Our starting design is a 90-residue helical minibinder, and its target is an ankyrin repeat domain-containing protein from Pirellulaceae.

Here is the target: MLVLVALVGGVLTAWRHWVFWPAQQERLGELILVSFPKPQMVDEIETMVRHNPALMNQQGLMTWAAMYGSSEFCEDLLDAGCDPNESS

And here is the binder: LHDEILSLLEGGSRASFRLTVKVAELYKVLMRAIEEGDEVSPAELLREFARRRREFEEFLREHGGEIPPETVELARSIAREIEEEFAAAV

Modelled complex:
Amino acid sequence: MLVLVALVGGVLTAWRHWVFWPAQQERLGELILVSFPKPQMVDEIETMVRHNPALMNQQGLMTWAAMYGSSEFCEDLLDAGCDPNESS
Amino acid sequence: LHDEILSLLEGGSRASFRLTVKVAELYKVLMRAIEEGDEVSPAELLREFARRRREFEEFLREHGGEIPPETVELARSIAREIEEEFAAAV
């Protein structure tokens, strides 16, 4: 039933927009406030951002990446156009 | 020391950002020595620090001309402070 598929797709899109993305952004904002993250947390943060490029606008991410992130992750952010002079 | 490293980002260029990353790599080895010193052998810490120091010097040789001399000198001063603290921690 094409109408049913369209309704489910509309609900999933609304859920991603109003629930999933704000929750992911909030979680990222909390994770990057931790000083000296363990390697597992570094991997979690980097994986989260790589899978959800919309998260690259998170305030403080470039600063976090410079201090704690891998060199590869820092280069990924630069290649994506993230501002190296993020005073946020 | 943490705030001094972050001040390197005020340059605003890709080169200044990469310089900050290199200095931060040295700082991470120092913090491992302070916080995990009993769990990691001194020899491993010394090898890692030497590697990061070499990478820092190579970066400055290859790209230092792209960075304001003031920022380069600040980065060298910070790296020296890190090295001194690392020697004391090991």

Every structure and every effect I describe comes from a computational prediction, and none has been measured.

The binder presents two helices. On the first, H2, I5, L6 and L9 cover the target's T63 and M67. On the second, F17 and V21 settle into a hydrophobic patch formed by the target's M62, A66, C74, L78 and P84. To one side, the binder's R14 and R18 form salt bridges with the target's D79 and E75. To the other, its A24, Y27, K28 and M31 meet the target's F36, M67, Y68 and G69.

Each candidate is made from the best design so far, which we call the parent.

## Candidate 1: L6Y and R18N

Binder L6 rests on the target's T63 and M67, while binder R18 pairs with the target's E75 and leans on its L78. The prediction flags L6Y with R18N as probably looser than the parent. The tyrosine keeps the leucine's partners, but the short asparagine loses the salt bridge and hardly reaches L78. Lost reach may matter, though we cannot separate the two mutations.

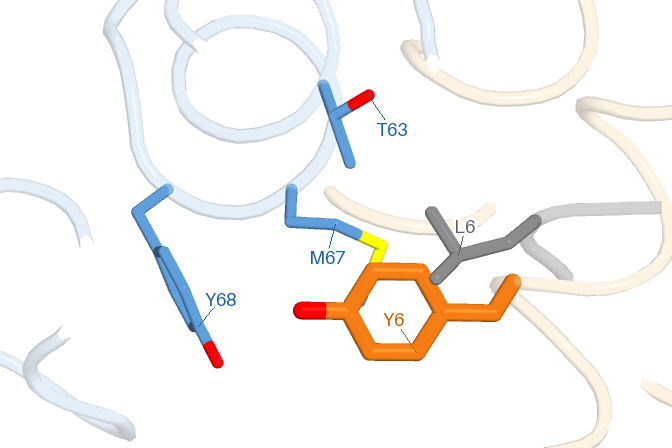
L6Y beside the target's T63, M67 and Y68, with the old side chain gray, the new one orange and target residues blue. Only one of the repeated predictions is pictured each time, with dashes for its possible hydrogen bonds; the description keeps to bonds found in a majority of the models.

## Candidate 2: L9M and M31Q

Binder L9 sits against target T63, and binder M31 against target F36. Under L9M and M31Q, predicted affinity holds steady, so the parent stays. The new methionine only brushes the target around T63 and P84, and the glutamine still lies on F36. Both positions appear to have some latitude.

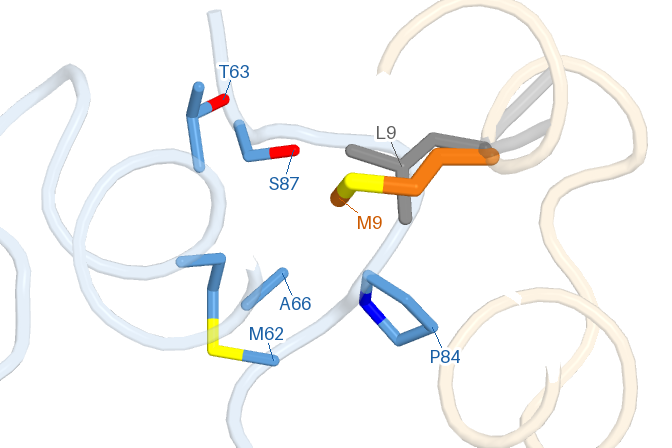
L9M among the target's M62, T63, A66, P84 and S87.

## Candidate 3: F17V and E36D

Binder F17 fills the hydrophobic patch, whereas binder E36 has no lasting contact. F17V with E36D is worth a look, because it is predicted to impair binding. Valine keeps the target's L78 and P84 but gives up M62, A66 and C74, and the aspartate stays out of contact. An underfilled patch is the likeliest explanation.

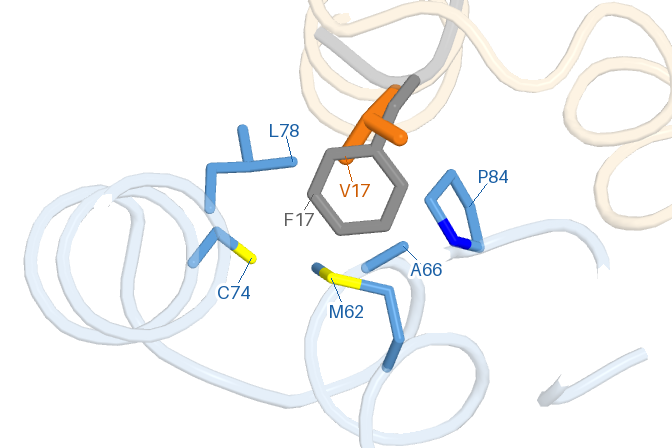
F17V with the target's M62, A66, C74, L78 and P84.

## Candidate 4: E10R, G12W and A24V

The binder's E10 and G12 graze the target's loop around N85, and binder A24 meets target M67. With E10R, G12W and A24V, computed binding comes out weaker than the parent's. The arginine finds no steady partner, the valine stays on M67, and the tryptophan covers the target's M62, P84 and N85, hydrogen bonding to the P84 backbone. But the binder's Y27 and M31 lose their hold on target F36, so added bulk may shift how the binder sits.

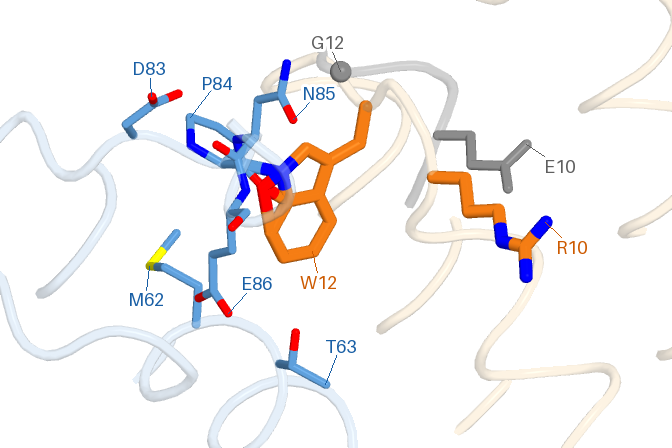
G12W and E10R near the target's M62, P84 and N85.

## Candidate 5: L9Y, F17Y and R18H

Here we change the binder residues facing the target's T63, hydrophobic patch and E75, respectively. Together, L9Y, F17Y and R18H are predicted to bind more loosely than the parent. Binder Y9 hydrogen bonds to T63, and binder Y17 to the backbone of the target's M62 and A66. The histidine keeps target L78 but lacks the salt bridge. New hydrogen bonds evidently guarantee nothing, and the contacts don't tell us which mutation is costly.

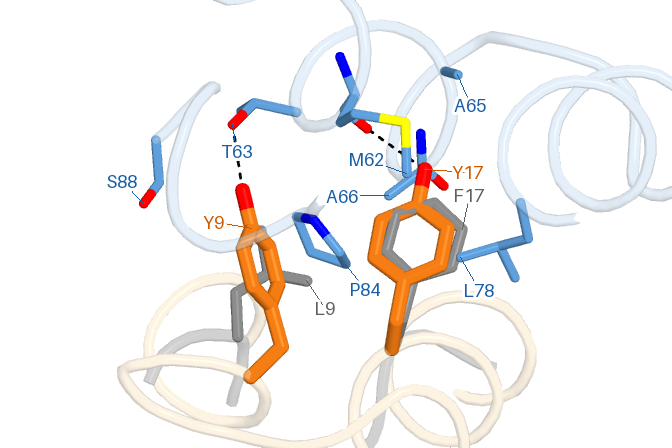
F17Y and L9Y with the target's M62, T63, A66 and P84.

## Candidate 6: G12A, R14Y and Y27L

Binder G12 skims the target's P84 and N85, binder R14 holds the target's L78 and D79, and binder Y27 lies across the target's F36 and M67. Under G12A, R14Y and Y27L, predicted affinity goes down sharply. The binder can no longer be placed reliably, so we have no contacts to interpret. Losing a flexible loop glycine, a salt bridge or an aromatic ring could each contribute.

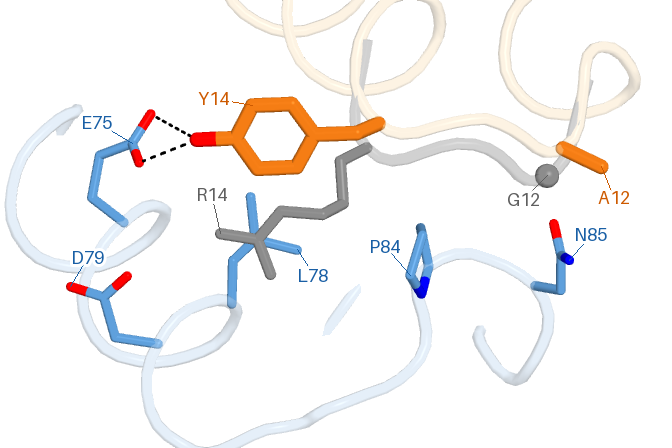
R14Y and G12A with the target's E75, L78, D79, P84 and N85.

## Candidate 7: K28L

Binder K28 lies along target Y68 and hydrogen bonds to the backbone of target G69. K28L deserves a look, because it doesn't move predicted binding. Leucine forfeits the hydrogen bond, keeps Y68 and adds target F36, perhaps an even trade. Our parent is still the starting design.

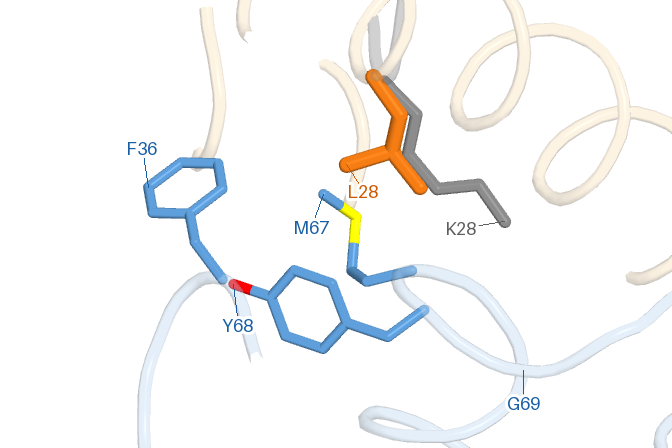
K28L beside the target's F36, M67, Y68 and G69.

## Candidate 8: F17Y and K28R

We return to binder F17, in the hydrophobic patch, and binder K28, beside the target's Y68 and G69. With F17Y and K28R, modelled binding comes out stronger, and both mutations carry forward. Tyrosine preserves the ring's packing and adds hydrogen bonds to the target backbone at M62 and A66. Arginine bonds to the target backbone at M67 and G69 while resting on M67 and Y68. Adding polar anchors without sacrificing packing plausibly helps, but neither mutation is tested alone.

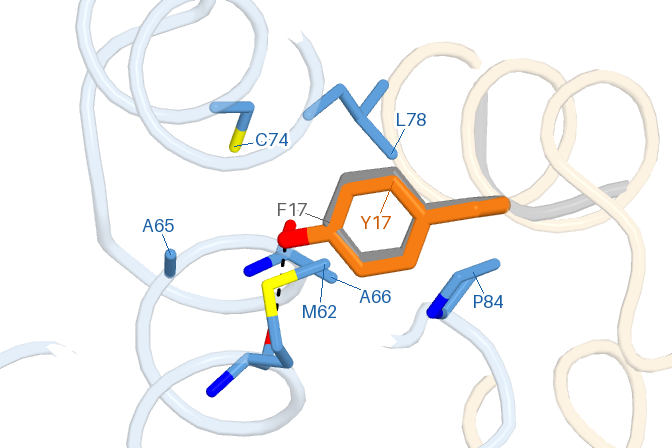
F17Y amid the target's M62, A66, C74, L78 and P84.

## Candidate 9: Y17F and R18L

This pair removes the hydroxyl that ties binder Y17 to the target backbone, and the charge that pairs binder R18 with target E75. The prediction flags Y17F with R18L as probably indistinguishable from the parent, which we keep. Phenylalanine still fills the patch, leucine meets target L78, and binder E25 gains a hydrogen bond to target S71. Both mutations could be neutral, or a loss could offset a gain.

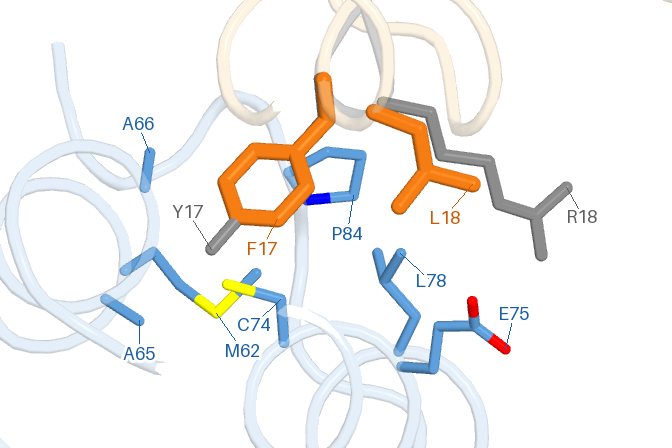
Y17F and R18L with the target's M62, A66, E75 and L78.

## Candidate 10: R28M

Binder R28 packs around target Y68 and bonds to the backbone on either side. Under R28M, expected affinity holds steady, and arginine stays. Methionine drops those bonds and settles against the target's F36 and Y68, as leucine did. Nonpolar packing again seems able to replace hydrogen bonding here.

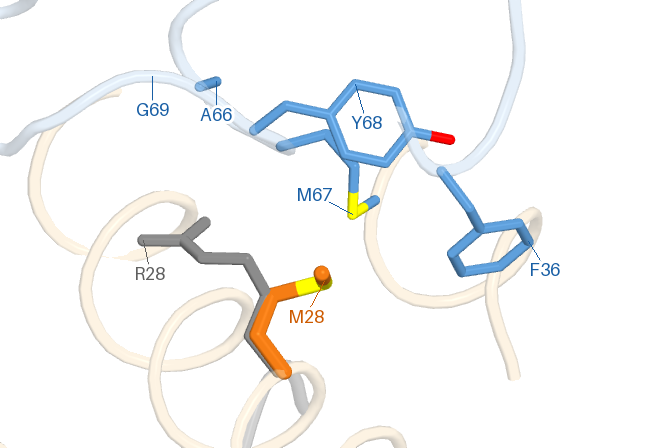
R28M near the target's F36, M67, Y68 and G69.

## Candidate 11: Y17H and Y27H

Binder Y17 occupies the hydrophobic patch, and binder Y27 covers the target's F36 and M67. Y17H with Y27H is worth a look, because it severely impairs predicted binding. No dependable arrangement of the complex emerges. Histidine is smaller and more polar than tyrosine, so it may suit these greasy surfaces poorly, though we cannot say which site matters more.

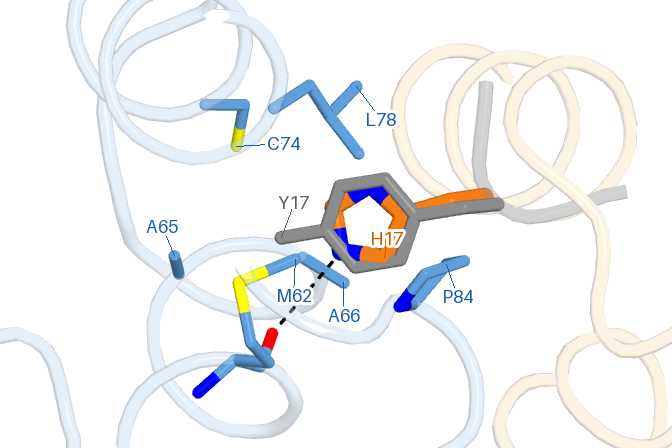
Y17H with the target's M62, A66, C74, L78 and P84.

## Candidate 12: R18M

Now binder R18 changes alone, giving up its salt bridge to target E75, beside target L78. With R18M, predicted binding comes out stronger, and we have a new parent. Methionine packs against both E75 and L78, although binder R14 loses its hydrogen bond to the L78 backbone. The site seems to reward a long nonpolar side chain more than a charge. Asparagine, histidine and leucine, each tried alongside other mutations, never made that contact with E75.

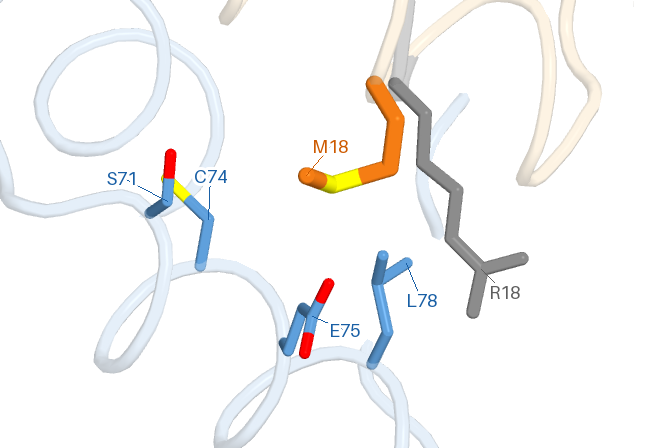
R18M beside the target's S71, C74, E75 and L78.

## Candidate 13: L45F

L45, on the binder's third helix, has no stable contact with the target. L45F is flagged as probably indistinguishable from the parent in predicted binding, and is not kept. The phenylalanine doesn't engage the target either, which presumably explains the result.

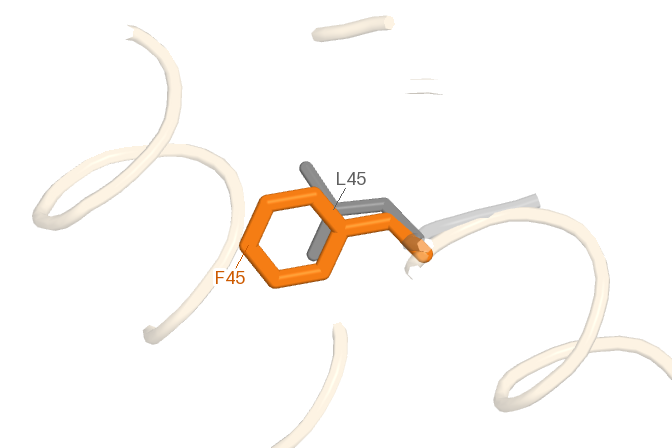
L45F, with no target residue near enough to draw.

## Candidate 14: E10D, R14Y and Y17F

Binder E10 grazes target N85, binder R14 pairs with target D79, and binder Y17 bonds to the backbone in the patch. Under E10D, R14Y and Y17F, computed affinity goes down. The aspartate still only grazes N85. Binder Y14 replaces the salt bridge with a hydrogen bond, and binder F17 packs without the backbone bonds. Either polar loss might account for the decline.

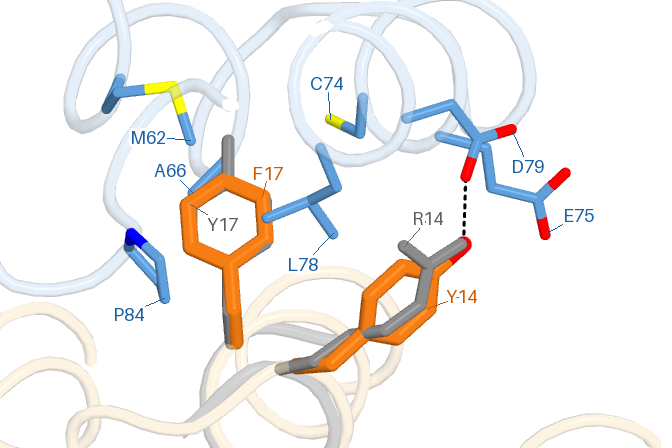
Y17F and R14Y with the target's M62, A66, L78 and D79.

## Candidate 15: L9R and L45F

Binder L9 touches target T63, while binder L45 lies outside the interface. L9R with L45F merits a look, because it leaves predicted binding about where it was, so the parent stands. Yet the arginine keeps its packing and hydrogen bonds to the target's T63 and E86 backbone. The cost of stripping water from a charged group may cancel that gain.

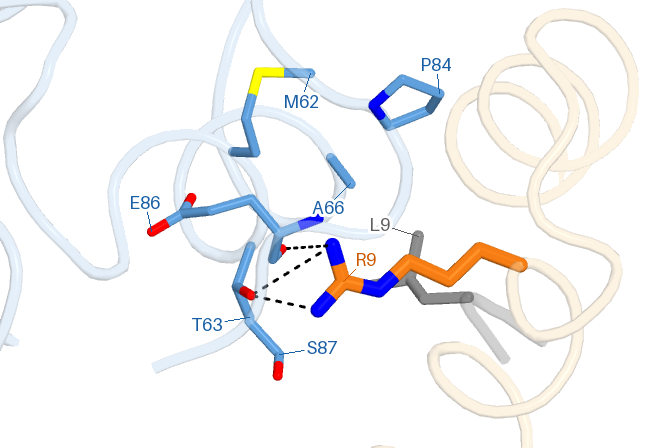
L9R near the target's T63, P84, E86 and S87.

## Candidate 16: H2P, L9R and E10A

In the parent, binder H2 rests on target M67 and hydrogen bonds to target Y68. The binder's L9 meets target T63, and its E10 brushes target N85. With H2P, L9R and E10A, predicted binding comes out stronger, and all three are kept. The arginine bonds as it did in the previous candidate, while proline and alanine make only glancing contact with M67 and N85. The contacts don't explain the gain, although removing a negative charge near the target's acidic loop might help.

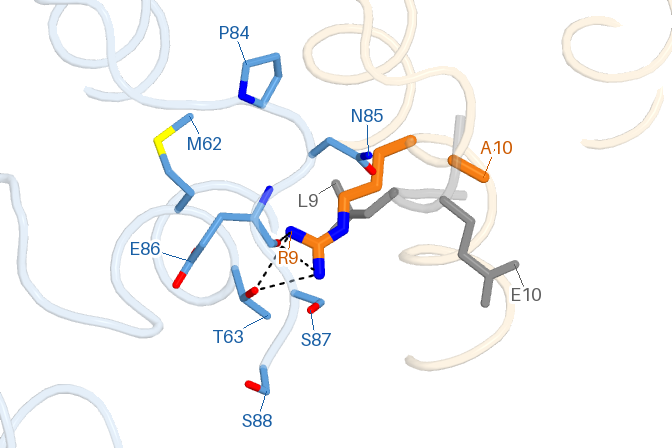
L9R and E10A with the target's T63, P84, N85 and E86.

## What this target asks of a binder

Candidate 16 is our best design, with predicted binding far stronger than at the start. It carries H2P, L9R, E10A, F17Y, R18M and K28R.

Here is its sequence: LPDEILSLRAGGSRASYMLTVKVAELYRVLMRAIEEGDEVSPAELLREFARRRREFEEFLREHGGEIPPETVELARSIAREIEEEFAAAV

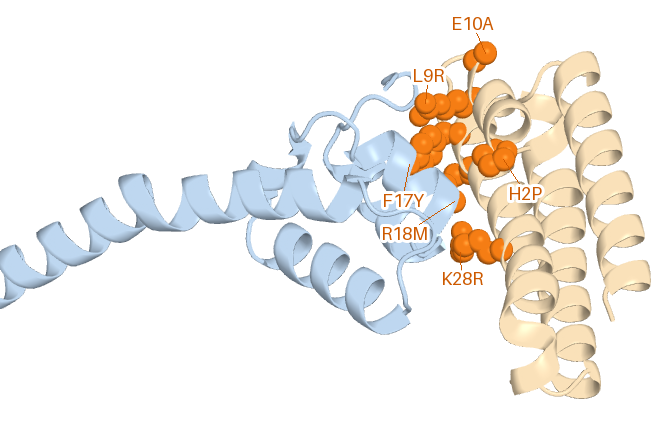
The whole final complex, with the target pale blue, the binder pale orange and side chains that differ from the start as orange spheres.

The predictions favor a large aromatic ring at binder position 17, preferably tyrosine, which fills the hydrophobic patch and bonds to the target backbone at M62 and A66. Beside it, they favor methionine at 18, over the target's E75 and L78, and keeping arginine at 14, opposite target D79. The binder's L6, V21, A24, Y27 and M31 supply the surrounding packing. Position 28 accepts long basic or nonpolar side chains against target Y68, while arginine at 9 is favored in company with P2 and A10.

What to avoid is less certain, because the evidence comes from combined mutations. The predictions disfavor designs that put valine or histidine at binder position 17, place shorter polar residues at 18, replace R14 or Y27, or add bulky rings at 6, 9 or 12.